Engineer: The target is a bacterial aldoketomutase, with the sequence MKILHAMIRVKDIEKSMKFYCELLGLHKTHEIKGEDYTLHFLGDGVGSFEIELTENFETPQNGYENGNAFGHFAFETEDMDEFDKKFKAFGGEYLYEPYIMEEAKSKIAFIKDPDGNEIEIIQPL

The starting minibinder is GRVERYEELHRKALESRTAEEAARYYGRLVEYVRQAGPIGEEKKYARSLVKQAWERVEELRRQQ

Analyst: Every structure and every binding outcome here is computed rather than measured.

Engineer: The first mutant is A23L, in the binder's second helix, where alanine makes no lasting target contact. True or false: it is predicted to bind less well than the start.

Analyst: False; it is predicted to bind better, and it becomes the baseline. Leucine reaches the target's Y99, probably covering aromatic surface that alanine is too short to touch.

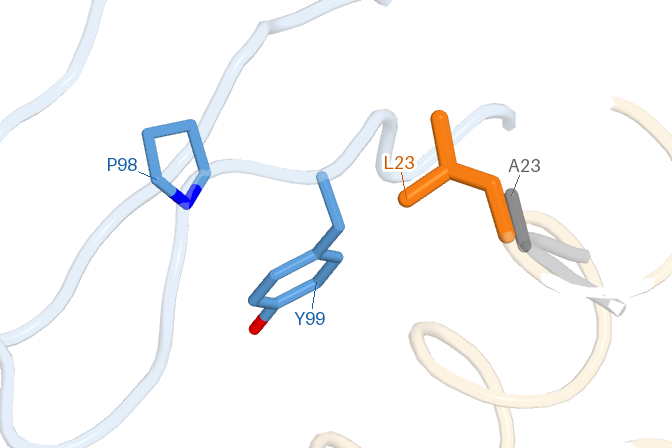
A23L beside target P98 and Y99, with the old side chain gray, the new one orange and target residues blue. Each close-up shows one of several predicted models, with close polar atoms joined by dashes; the description keeps to bonds found in a majority of the models.

Engineer: In L23A/G37S/V50P, the old leucine meets target Y99, the loop glycine grazes target N68, and the third-helix valine rests against target Y96. Does this impair binding?

Analyst: No, predicted binding is about the same, and the baseline stays. A23 and S37 make no lasting contact, while P50 still meets Y96. The binder's R34 shifts from target H72 to Y96, which may offset the lost leucine contact, but the effects can't be separated.

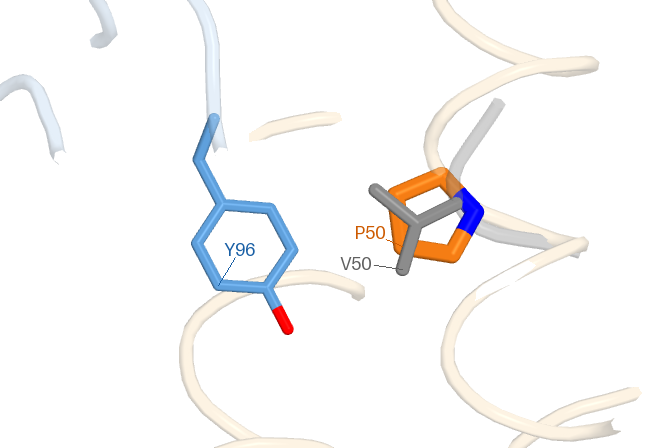
V50P with target Y96.

Engineer: What verdict would you give Y26A/W54N/E58Q? The binder's Y26 hydrogen-bonds to the backbone of target E97 and lies against E97 and Y99. Its W54 also touches E97, while E58 has no regular partner.

Analyst: Very unfavourable; predicted binding falls sharply, and the model cannot place the binder reliably. Removing both aromatic rings around E97 is a plausible cause, though no edit is tested alone.

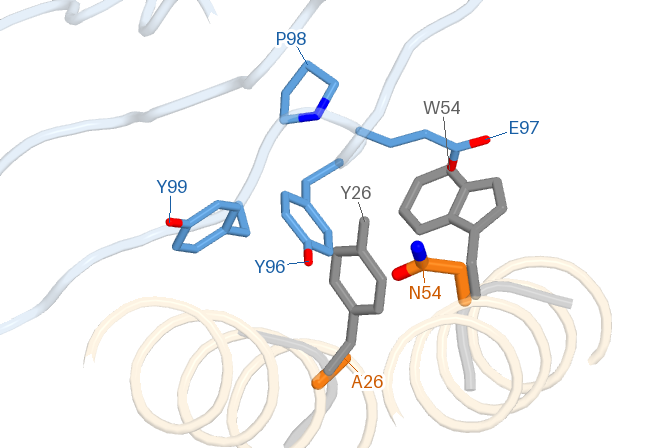
Y26A and W54N with target Y96, E97, P98 and Y99.

Engineer: Y26L/E31S/V33F changes that tyrosine again. The binder's E31 hydrogen-bonds to target Y99 and touches Y99 and M101, while V33 brushes target Y96. True or false: predicted binding drops below the baseline.

Analyst: True, far below, with no dependable binding arrangement. Leucine lacks the tyrosine hydroxyl, serine has less reach than glutamate, and phenylalanine adds bulk. Any of these could contribute.

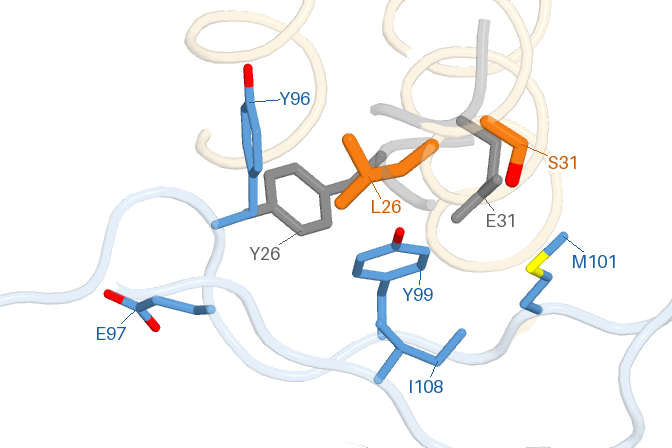
E31S and Y26L with target Y96, E97, Y99, M101 and I108.

Engineer: Does V30N impair binding? This second-helix valine nestles against target Y96 and Y99.

Analyst: Yes, severely in the prediction, and the binder's placement becomes uncertain. Asparagine is similar in size but polar, and its amide probably pays a penalty for burial against the tyrosine rings.

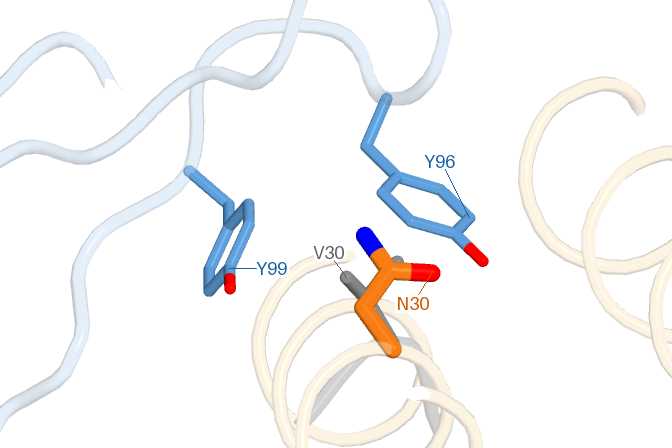
V30N with target Y96 and Y99.

Engineer: What is the verdict on V30M, which puts a nonpolar replacement against the same target tyrosines?

Analyst: Strongly unfavourable; predicted binding plunges, again without a trustworthy complex. Being hydrophobic is evidently not enough. Together with V30N, this suggests a snug space suited to a compact, nonpolar side chain.

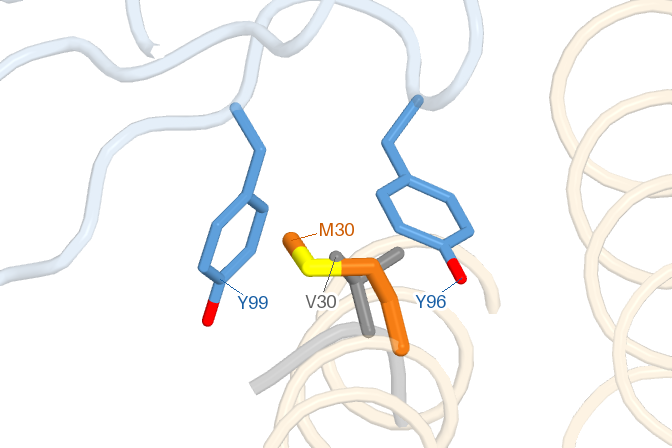
V30M with target Y96 and Y99.

Engineer: L23R replaces the leucine lying against target Y99. True or false: the mutant is expected to bind less well than the baseline.

Analyst: True, it is predicted to bind less well. Arginine hydrogen-bonds to the backbone of target P98, and the binder's R24 gains a salt bridge to target E102, but the Y99 contact goes. Those exposed polar interactions seem to be worth less than leucine's cover of the ring.

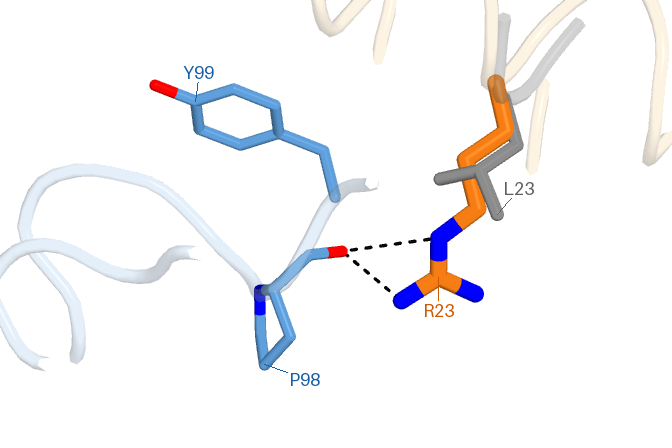
L23R with target P98 and Y99.

Engineer: Does L23I/E31A/I39E impair binding? Beforehand, L23 touches target Y99, E31 engages target Y99 and M101, and the loop residue I39 leans on target N68.

Analyst: Yes, predicted binding is badly impaired. E39 keeps the N68 contact and adds a hydrogen bond, but I23 and A31 both lose hold of the target, and the binder's R34 leaves target H72. Weaker coverage of Y99 is a likely explanation, though no single edit can be blamed.

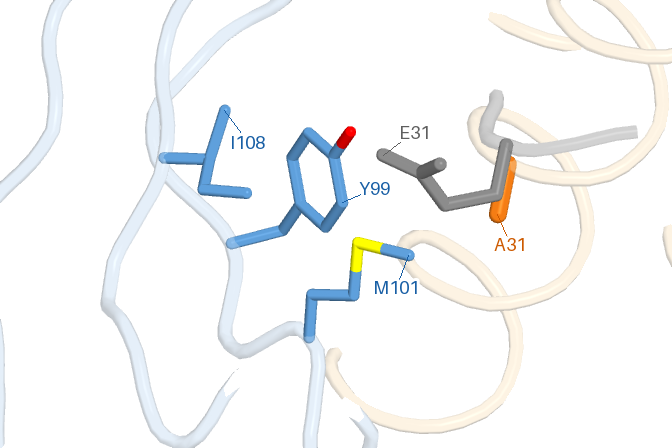
E31A with target Y99, M101 and I108.

Engineer: How would you judge R47K? This third-helix arginine touches target L95, hydrogen-bonds to Y96 and forms a salt bridge with E118, close to the target's positively charged K112.

Analyst: Unfavourable; predicted binding goes down. Lysine loses the L95, Y96 and E118 interactions yet remains near K112. Charge alone seems insufficient, and arginine's longer reach and broad hydrogen-bonding tip probably matter.

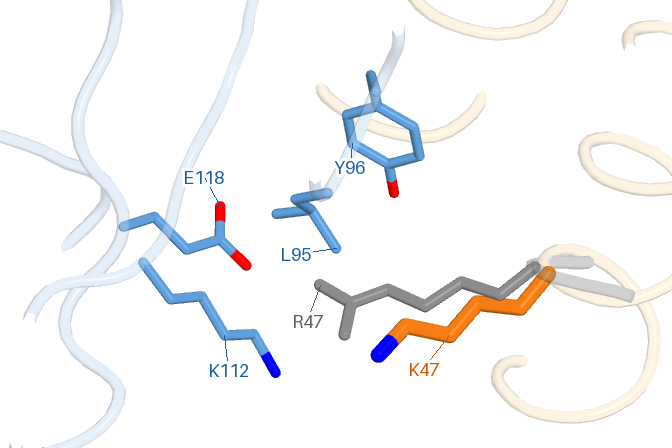
R47K with target L95, Y96, K112 and E118.

Engineer: In G27S/V30Q/R47Q, the old glycine skims target Y99, the valine meets Y96 and Y99, and the arginine links L95, Y96 and E118. True or false: predicted binding falls short of the baseline.

Analyst: True, by a wide margin, and no convincing complex emerges. Glutamine at binder position 30 is both longer and more polar than valine, and at 47 it cannot form a salt bridge. Both fit the earlier single edits, while the effect of G27S is unknown.

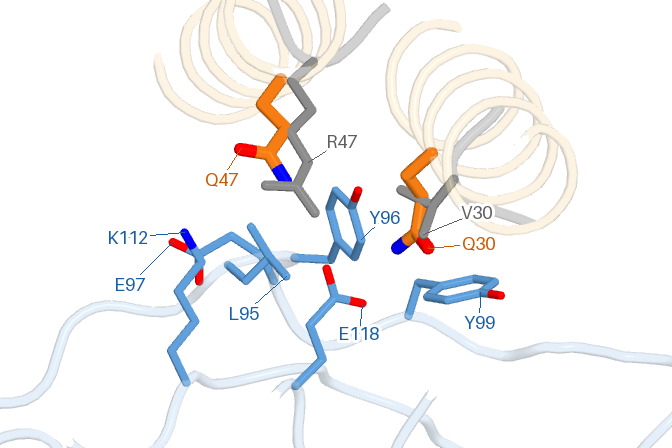
R47Q and V30Q with target L95, Y96, E97, Y99, K112 and E118.

Engineer: Does V50L, enlarging the valine against target Y96, impair binding?

Analyst: Yes, binding is predicted to weaken. Leucine still touches Y96, and the binder's Y26 gains a hydrogen bond to target E97, but its R47 loses the salt bridge to target E118. The extra bulk may shift the helix. The more compact proline was tolerated here, albeit alongside other edits.

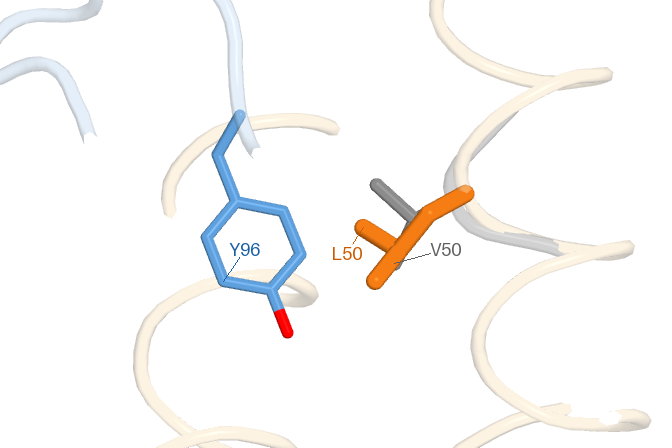
V50L with target Y96.

Engineer: What is your verdict on E31S/I39E/R47H? The old residues contact target Y99 and M101, target N68, and target L95, Y96 and E118, respectively.

Analyst: Unfavourable; computed binding declines. S31 only grazes Y99 and M101, and H47 only grazes L95 and Y96. E39 hydrogen-bonds to N68. The binder's R34 takes up a salt bridge with E118, touches Y96 and trades its packing against target H72 for a hydrogen bond. These gains apparently fail to make up for the shorter side chains at 31 and 47.

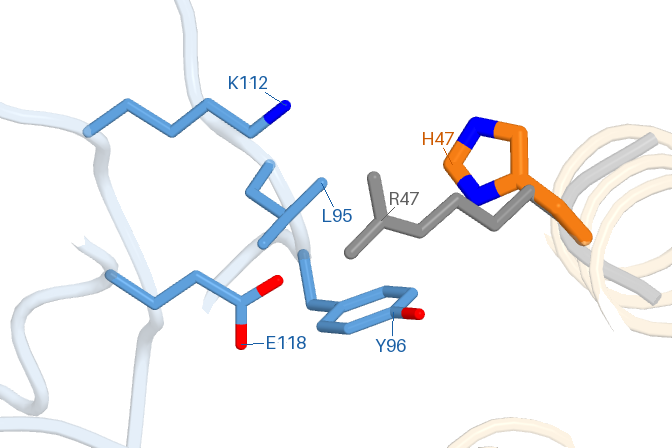
R47H with target L95, Y96, K112 and E118.

Engineer: R34E reverses the charge of a second-helix residue lying against target H72 and F110. True or false: the mutant is expected to bind less well than the baseline.

Analyst: False; predicted binding improves, and this is the new baseline. Glutamate hydrogen-bonds to target Y96 and touches Y96 and F110, and the binder's V30 now reaches F110 too. E34 sits near the like charge of target E118, so a closer fit among the aromatic rings is a likelier reason than charge.

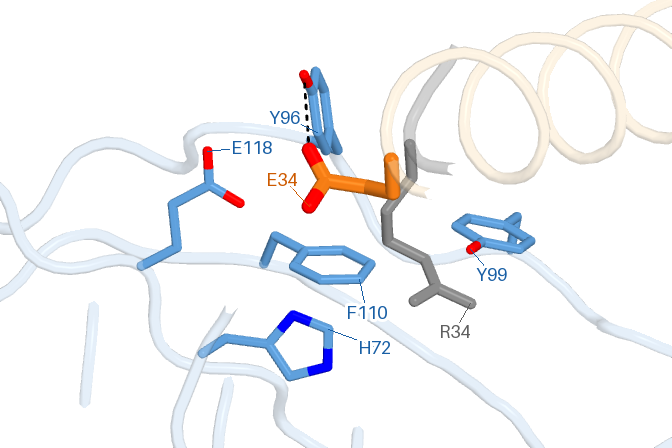
R34E with target H72, Y96, Y99, F110 and E118.

Engineer: Does I39V, trimming the loop residue against target N68, impair binding?

Analyst: No; predicted binding is left intact, and the baseline keeps isoleucine. Valine maintains the N68 contact, so the extra methyl group seems to add little.

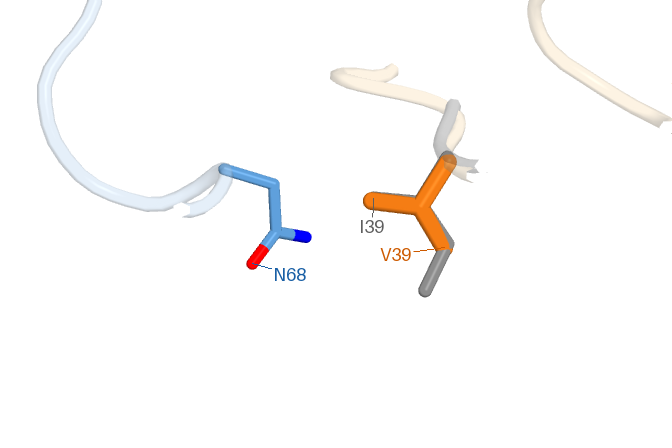
I39V with target N68.

Engineer: What verdict does L23M/E31I/R47L get? The old L23 covers target Y99, E31 hydrogen-bonds to Y99 and touches M101, and R47 engages target L95, Y96 and E118.

Analyst: Unfavourable; modelled binding drops. M23 keeps Y99, I31 touches Y99 and M101 without the hydrogen bond, and L47 retains only Y96. The binder's K43 pairs with E118 and its E34 hydrogen-bonds to target H72, while V30 leaves target F110. Losing the polar bonds of E31 and R47 may be the cost, but the edits are confounded.

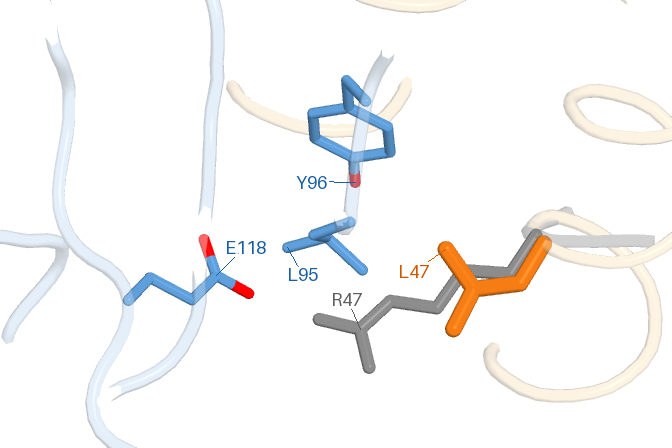
R47L with target L95, Y96 and E118.

Engineer: In E34I/Q35R/G37A, the old E34 hydrogen-bonds to target Y96 and touches Y96 and F110, near E118. Q35 has no lasting contact, and G37 hydrogen-bonds through its backbone to target N68. True or false: predicted binding is weaker than the baseline's.

Analyst: False; it is predicted to be stronger, and all three edits are kept. I34 rests against Y96 and F110, giving up the hydrogen bond but removing the negative charge near E118. A37 preserves the backbone bond, R35 stays off the target, and the binder's V30 loses F110. A nonpolar side chain among the rings plausibly helps, though this mutant doesn't isolate it.

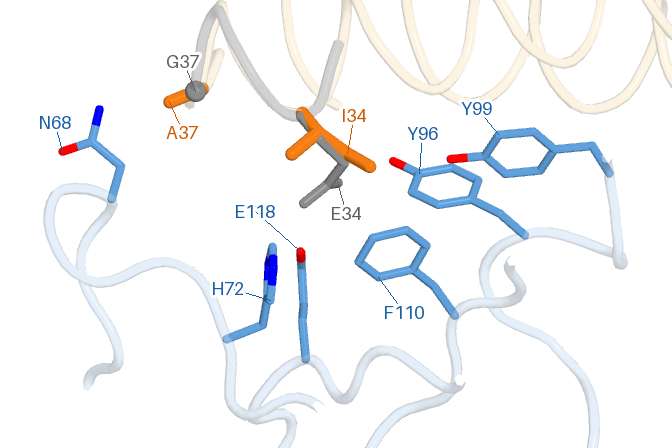
E34I and G37A with target N68, H72, Y96, Y99, F110 and E118.

Engineer: Which design is best overall?

Analyst: That last mutant, A23L/R34I/Q35R/G37A relative to the start. It is predicted to bind far better than the starting binder, with a confidently modelled interface. Its sequence is GRVERYEELHRKALESRTAEEALRYYGRLVEYVIRAAPIGEEKKYARSLVKQAWERVEELRRQQ

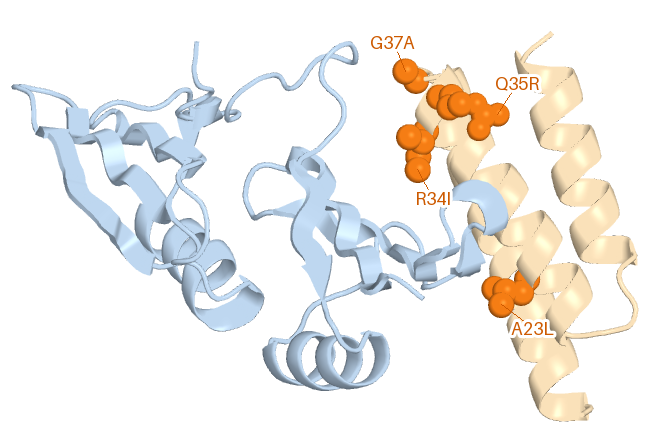
The final complex, with the target pale blue, the binder pale orange and side chains that differ from the start as orange spheres.

Engineer: What does this target want from a binder?

Analyst: The predictions favour close coverage of the target's stretch from L95 to M101, especially Y96 and Y99. On the binder, that means compact valine at 30, leucine at 23 and a hydrogen-bonding glutamate at 31. They also favour keeping the aromatic Y26 and W54 against target E97, although these, like E31, are changed only in combination.

Binder position 47 does best with arginine, reaching target L95 and E118, and position 50 with a small residue against Y96. At 34, beside target Y96 and F110, glutamate beats arginine, and the best design has isoleucine. The loop facing target N68 is more forgiving, accepting valine or isoleucine at 39.

The predictions argue against polar or longer side chains at 30, extra bulk at 50, arginine at 23, and even lysine in place of R47. A new hydrogen bond or salt bridge is no assurance of better predicted binding when an existing contact is lost along the way.